The starting design is a 69-residue helical minibinder set against ATP synthase subunit delta from Oenococcus.

Target sequence: MAFNENRVINNYAEALMEVSGKQTAKVLSELQVIELVFERNKELAQTLDDVSVSSQQQEAFIGILGKGCSTTTKNFLETLADNRHFSLLEEIVENLDQRVSASNNHSLVIAKTAIPITAEQSKRLSKIAQKKFGYQHVEVKNVVDPNVIAGVILTAGSKTIDGSIKNKLVQLNNHIKQAVGKE

Starting binder: MSIYEEFQEKLDKAKERMRRSGLDKNPEATFMLKIIKDLLEALKGDDDESNWKIVRILLKGLEKLVEES

The predicted pose of the binder on its target:
Amino acid sequence: MAFNENRVINNYAEALMEVSGKQTAKVLSELQVIELVFERNKELAQTLDDVSVSSQQQEAFIGILGKGCSTTTKNFLETLADNRHFSLLEEIVENLDQRVSASNNHSLVIAKTAIPITAEQSKRLSKIAQKKFGYQHVEVKNVVDPNVIAGVILTAGSKTIDGSIKNKLVQLNNHIKQAVGKE
Amino acid sequence: MSIYEEFQEKLDKAKERMRRSGLDKNPEATFMLKIIKDLLEALKGDDDESNWKIVRILLKGLEKLVEES
């Protein structure tokens, strides 16, 4: 019978919620920051899961990665290393985010913009994200990305709203191509 | 030059490029820089290149982030 990764992912996220209790949102926030490192470095999870990487290398890296994090986060990272499950990290964090959102109706939203946003703009984006993603409480974290020409890209877990002018230009070009093709 | 010194030199160059590119206040870049710096110190004196795989991956990631800016 094939290995069921979805059940393993659910078990990790469920255990994290149970151990963390009312601190689950803090643990989620810590893991979302850690996940950015793995997202930037696509080879990292596979390298950590490879049998050729010593326990000492894993322990050194995990100790540094978890510095300043809760004991729950540190223990989780050690468990991933022991089980060679860093390849599941992204999906576990997404699953946990969905569980926390369902429980508290709250989510962290990443706003990619070309320049830093003001506090007033952050409040407006929070209200937009509440409506579009269906959350009662939204915390906006601004990430400056020069590739955003104008506007904002909002991300909540796996969901993305791309209000950038770049995306609007792509949509317009597709419409023009369809009209030209009918001639 | 030791493995540590080779990577420390590359990290110093990436750090200067971060400053010139305006990424010295970017949360992702500064977090990666901190992780790499701390890992370099933990491995200082290690002469087995296989123990530096993670450092190499992370440093390539930081360099790529700076190049994309």

The binder lies on the target with its second and third helices. Its I35, L39, I54 and L58 gather around the target's F61, with I35 and L39 also reaching I64. At the edges, binder E28 and E68 form salt bridges with target R40, and D38 forms one with target K67. Every structure and outcome here is computed, and none has been measured at the bench.

## Round 1: I35E and I54V

Against the parent sequence, I35E with I54V is predicted to be far worse, and the model cannot place the binder reliably. Both isoleucines lean on target F61, with I35 also meeting I64 and I54 meeting Q57. A carboxylate in this greasy patch is probably costly, and valine offers less surface, but the pair cannot be separated here.

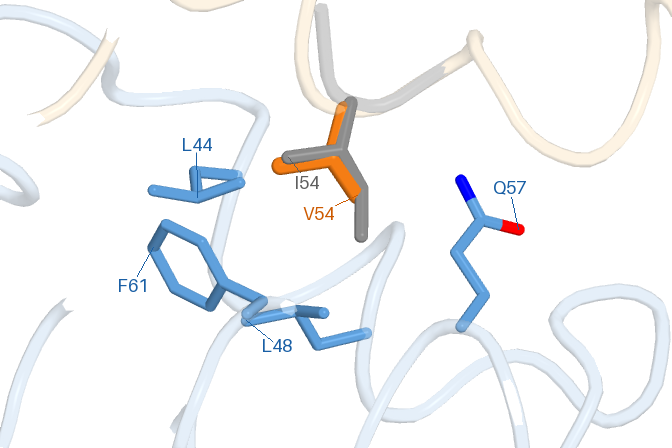
I54V near target L44, L48, Q57 and F61, with the old side chain gray, the new one orange and target residues blue. Dashes in these pictures mark polar contacts in a single prediction; only those that persist from model to model count as bonds in the text.

## Round 2: N26Q and G61I

N26Q with G61I leaves the predicted hold on the target far looser, with no dependable placement. Binder N26 sits in a loop and makes no lasting target contact, while G61, on helix 3, just grazes target R40 and N41. A branched side chain may not fit where the glycine was, though the loop mutation could also contribute.

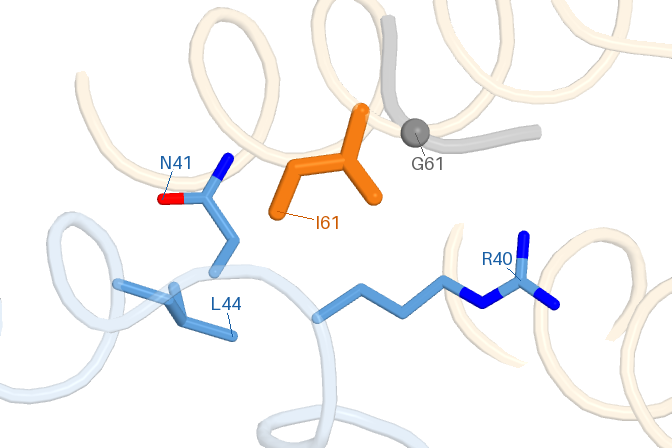
G61I beside target R40, N41 and L44.

## Round 3: L58Q

L58Q yields a binder expected to grip far less firmly than the parent sequence. The leucine rests against target F61, and with glutamine the model finds no settled arrangement. The likely cost is a polar amide in a spot that suits hydrocarbon.

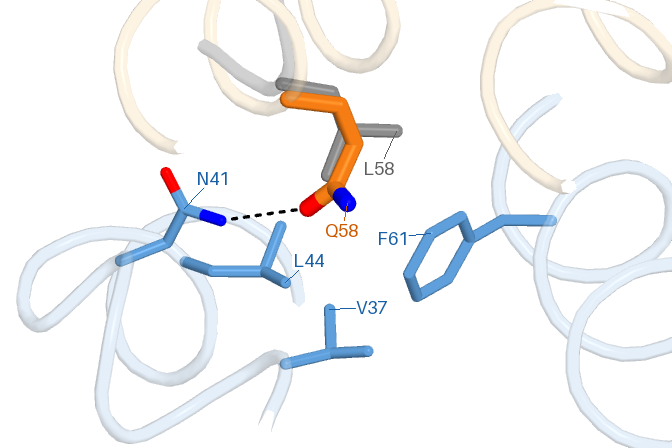
L58Q among target V37, N41, L44 and F61.

## Round 4: D38E

D38E comes out better than the parent sequence in the prediction. Like the aspartate, the glutamate touches target I64 and pairs with K67, and elsewhere binder L43 gains a contact with target Q57. The extra methylene may let the salt bridge form more comfortably. D38E is carried forward into the parent sequence.

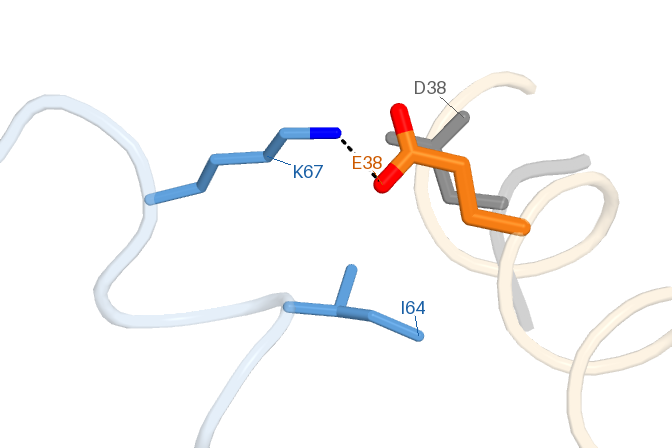
D38E next to target I64 and K67.

## Round 5: L65Y

L65Y leaves the modelled hold about as it was. Tyrosine lies against target R40 as the binder's leucine does, and binder E28 picks up some packing with that arginine. The site seems to have room for a ring without rewarding it, and leucine stays.

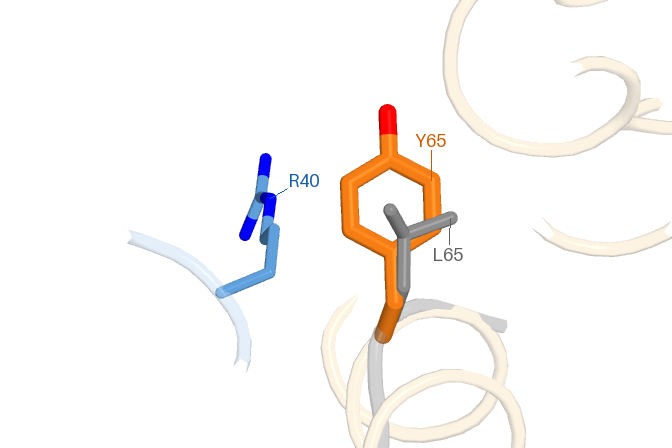
L65Y beside target R40.

## Round 6: I54R

I54R gives a binder predicted to grip far less firmly. The isoleucine nestles against target Q57 and F61 and makes a backbone hydrogen bond with Q57, whereas the arginine variant has no trustworthy docking. A long, charged side chain is probably hard to accommodate in this largely nonpolar site.

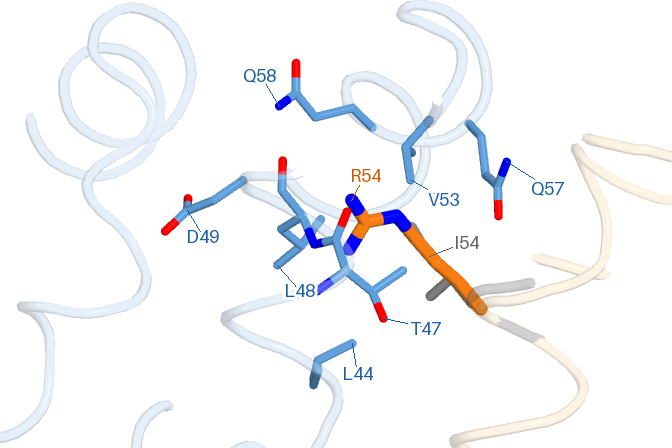
I54R, laid onto the earlier design's pose, near target L44, T47, L48 and Q57.

## Round 7: I54V

On its own, I54V is computed to be worse than the parent sequence. Valine keeps the same contacts with target Q57 and F61, but binder L43 loses target Q57 and binder K53 loses target T47. One carbon fewer may be enough to shift how the helices seat. Since this variant still docks, I35E probably contributed to the collapse in round 1, although the parent sequences differ at position 38.

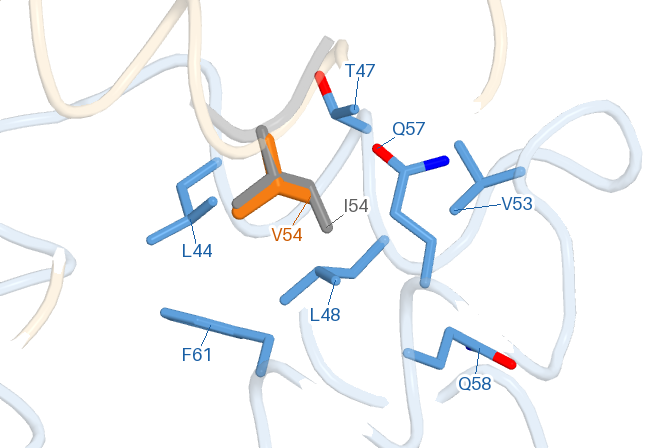
I54V among target L44, T47, L48, Q57 and F61.

## Round 8: E28M

E28M leaves the predicted hold much looser. The salt bridge with target R40 disappears, and methionine lies against target L36 and V37 instead, while binder K53 loses its contact with target T47. The new hydrophobic contacts appear to be a poor exchange for the charge pair.

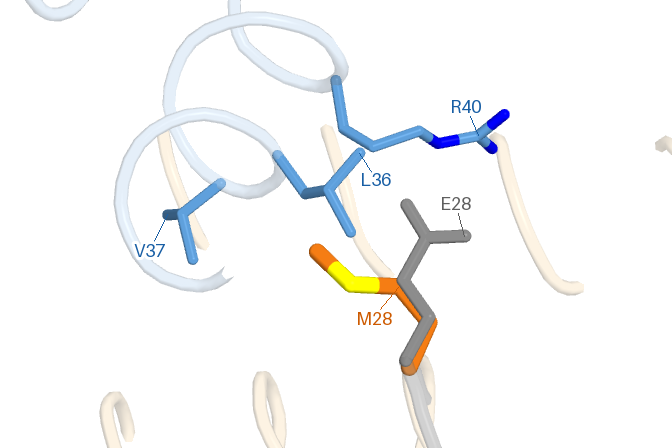
E28M near target L36, V37 and R40.

## Round 9: F31R and L43F

F31R with L43F yields a binder expected to grip more firmly than the parent sequence. At binder position 31, arginine keeps the contact with target V33 but gives up V37. At position 43, phenylalanine covers target Q56 and Q57, as the leucine does, and extends to A60. Binder K53 loses touch with target T47.

The broader ring is a plausible source of the gain, but neither mutation is tested alone, so the credit belongs to the pair. Both join D38E in the parent sequence.

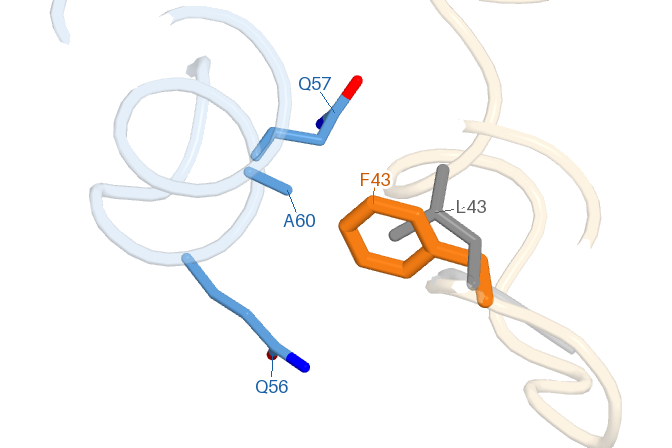
L43F against target Q56, Q57 and A60.

## Round 10: I57H

The prediction for I57H is far worse than for the parent sequence. The binder's isoleucine spans target N41 and T47, while histidine touches and hydrogen bonds to T47 but lets go of N41. The aliphatic shape seems to fill this space better than a flat, polar ring, even one that adds a hydrogen bond.

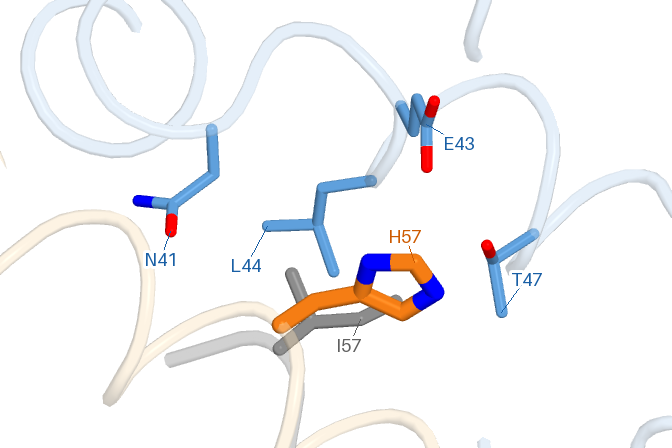
I57H among target N41, E43, L44 and T47.

## Round 11: K53R and I54L

K53R with I54L loosens the modelled hold. Binder R53 keeps the hydrogen bond to target S52 and adds a salt bridge with D50, and L54 reaches target T47 and L48 as well as Q57 and F61. However, both positions lose their backbone hydrogen bonds with target Q57. That loss may outweigh the added contacts, though neither mutation can be singled out.

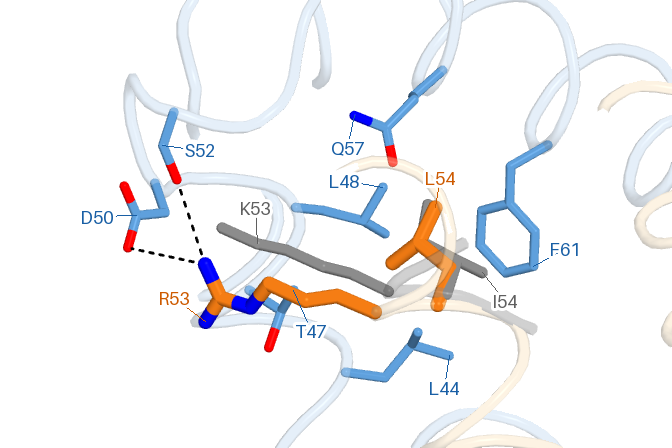
K53R and I54L near target T47, L48, D50, S52, Q57 and F61.

## Round 12: E9A

E9A gives a binder predicted to grip about as firmly as the parent sequence. The position is on helix 1, where neither side chain makes a persistent target contact, so little change is unsurprising. The mutation is not kept.

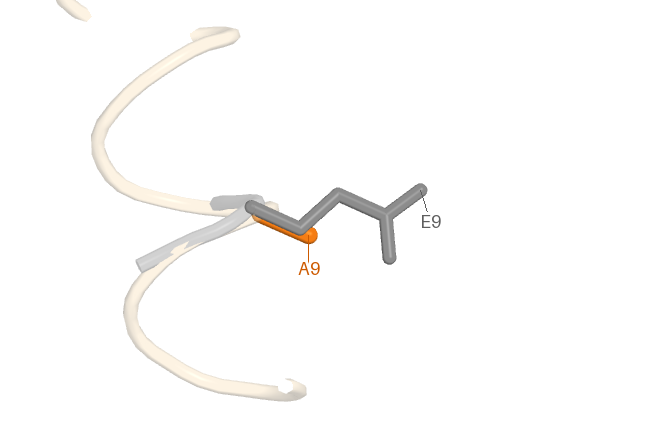
E9A, with no target residue close enough to be drawn.

## Round 13: L65M

L65M is computed to be roughly equivalent to the parent sequence. Methionine lies along target R40, as leucine and tyrosine do, suggesting that this position accepts a range of sizeable, mostly nonpolar side chains. Leucine again stays.

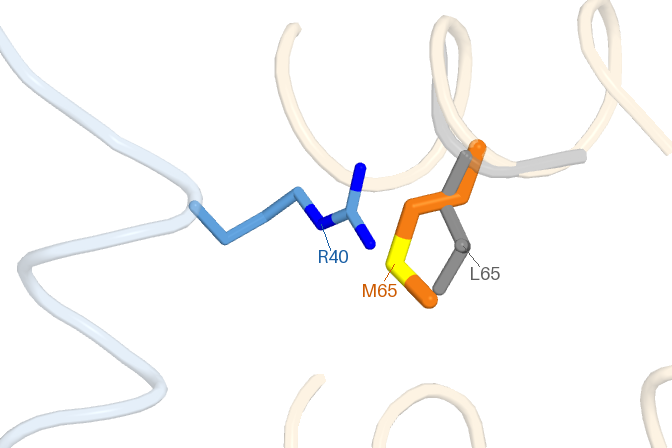
L65M beside target R40.

## Round 14: E38R and I57M

E38R with I57M leaves the expected hold far looser, and the binder's position becomes uncertain. Binder E38 touches target I64 and pairs with K67, so arginine would turn an attraction into a repulsion. Methionine also replaces the branched I57 that meets target N41 and T47. Either change could be damaging.

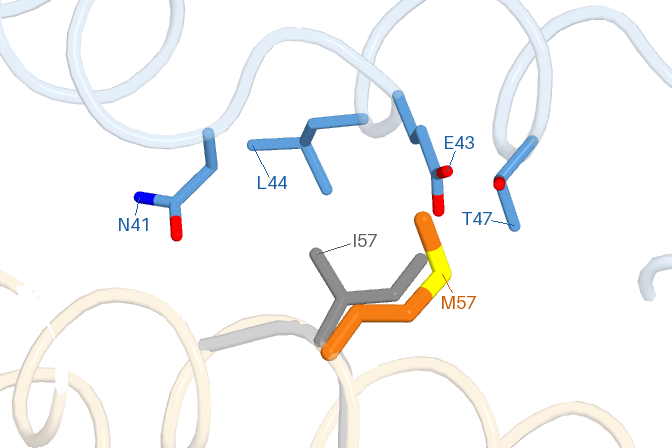
I57M, laid onto the earlier design's pose, near target N41, E43, L44 and T47.

## Round 15: E28Q

E28Q yields a binder predicted to grip much less firmly. Glutamine still touches target R40 but cannot form the salt bridge. Because it is almost the same size and shape as glutamate, this is good evidence that the charge itself matters, in keeping with E28M.

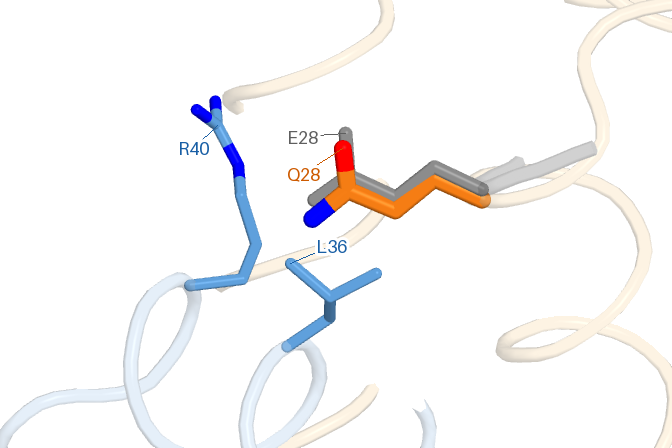
E28Q near target L36 and R40.

## Round 16: E28R and E38A

Compared with the parent sequence, E28R with E38A is predicted to be far worse, with no credible complex. The pair removes the salt bridges from binder E28 to target R40 and from binder E38 to target K67, and puts a positive charge near R40. Losing E28 is already very costly, so the share due to alanine is unknown.

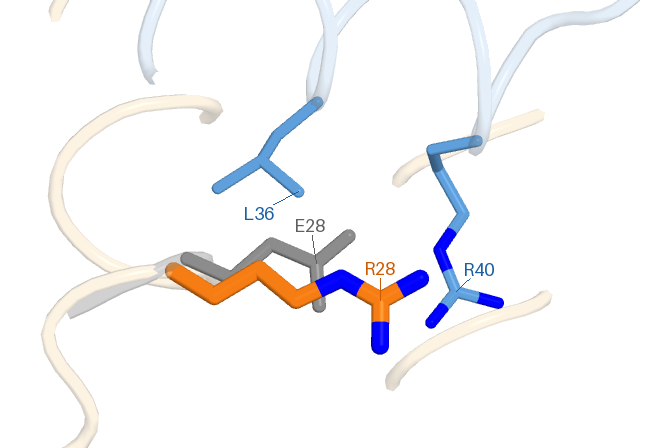
E28R, laid onto the earlier design's pose, near target L36 and R40.

## Round 17: E38I and L58Y

E38I with L58Y makes the modelled hold far looser, again without a reliable placement. Isoleucine cannot pair with target K67 as the glutamate does, and tyrosine brings bulk and a hydroxyl to where binder L58 meets target F61. Both are plausible costs, and this round does not separate them.

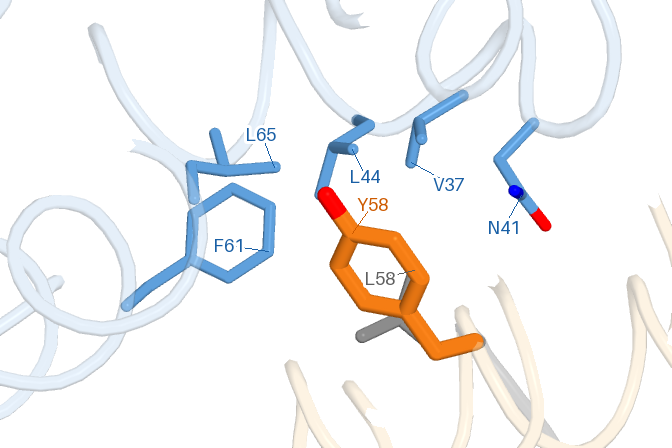
L58Y among target V37, N41, L44, F61 and L65.

## The final design and what the target wants

The best design is the one from round 9, carrying F31R, D38E and L43F. It is predicted to bind better than the start, with a confidently modelled interface.

Final binder: MSIYEEFQEKLDKAKERMRRSGLDKNPEATRMLKIIKELLEAFKGDDDESNWKIVRILLKGLEKLVEES

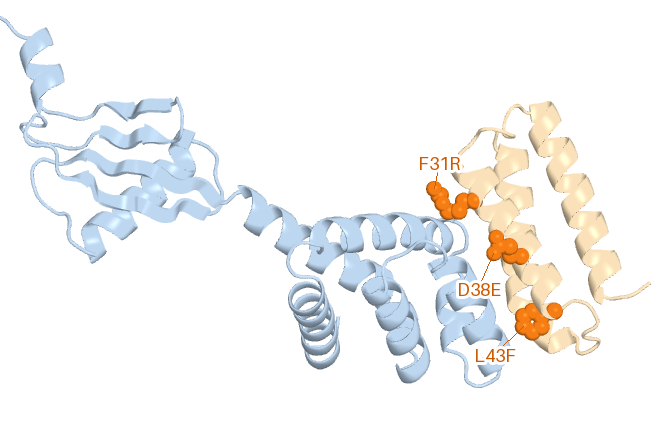
The final complex, with the target pale blue, the binder pale orange and the side chains that differ from the start as orange spheres.

The predictions favor an aliphatic center, with binder I35, L39, I54 and L58 around target F61, and binder I57 across target N41 and T47. Isoleucine fares best of the residues tried at 54 and 57, and leucine at 58. Polar or charged replacements in this center are best avoided, and even trimming I54 to valine has a cost.

At the edges, the predictions favor acids facing the target's basic residues: glutamate at binder 28 for R40, which E68 also engages, and glutamate over aspartate at 38 for K67. Every variant that neutralizes or reverses the charge at 28 or 38 fares far worse, although at 38 this always comes with a second mutation.

Phenylalanine at binder 43, over target Q56, Q57 and A60, is favored in combination with arginine at 31. It also looks prudent to keep glycine at 61 and the backbone hydrogen bonds to target Q57, though that evidence comes from paired mutations. Binder positions 9 and 65 tolerate the substitutions tried, with no predicted gain.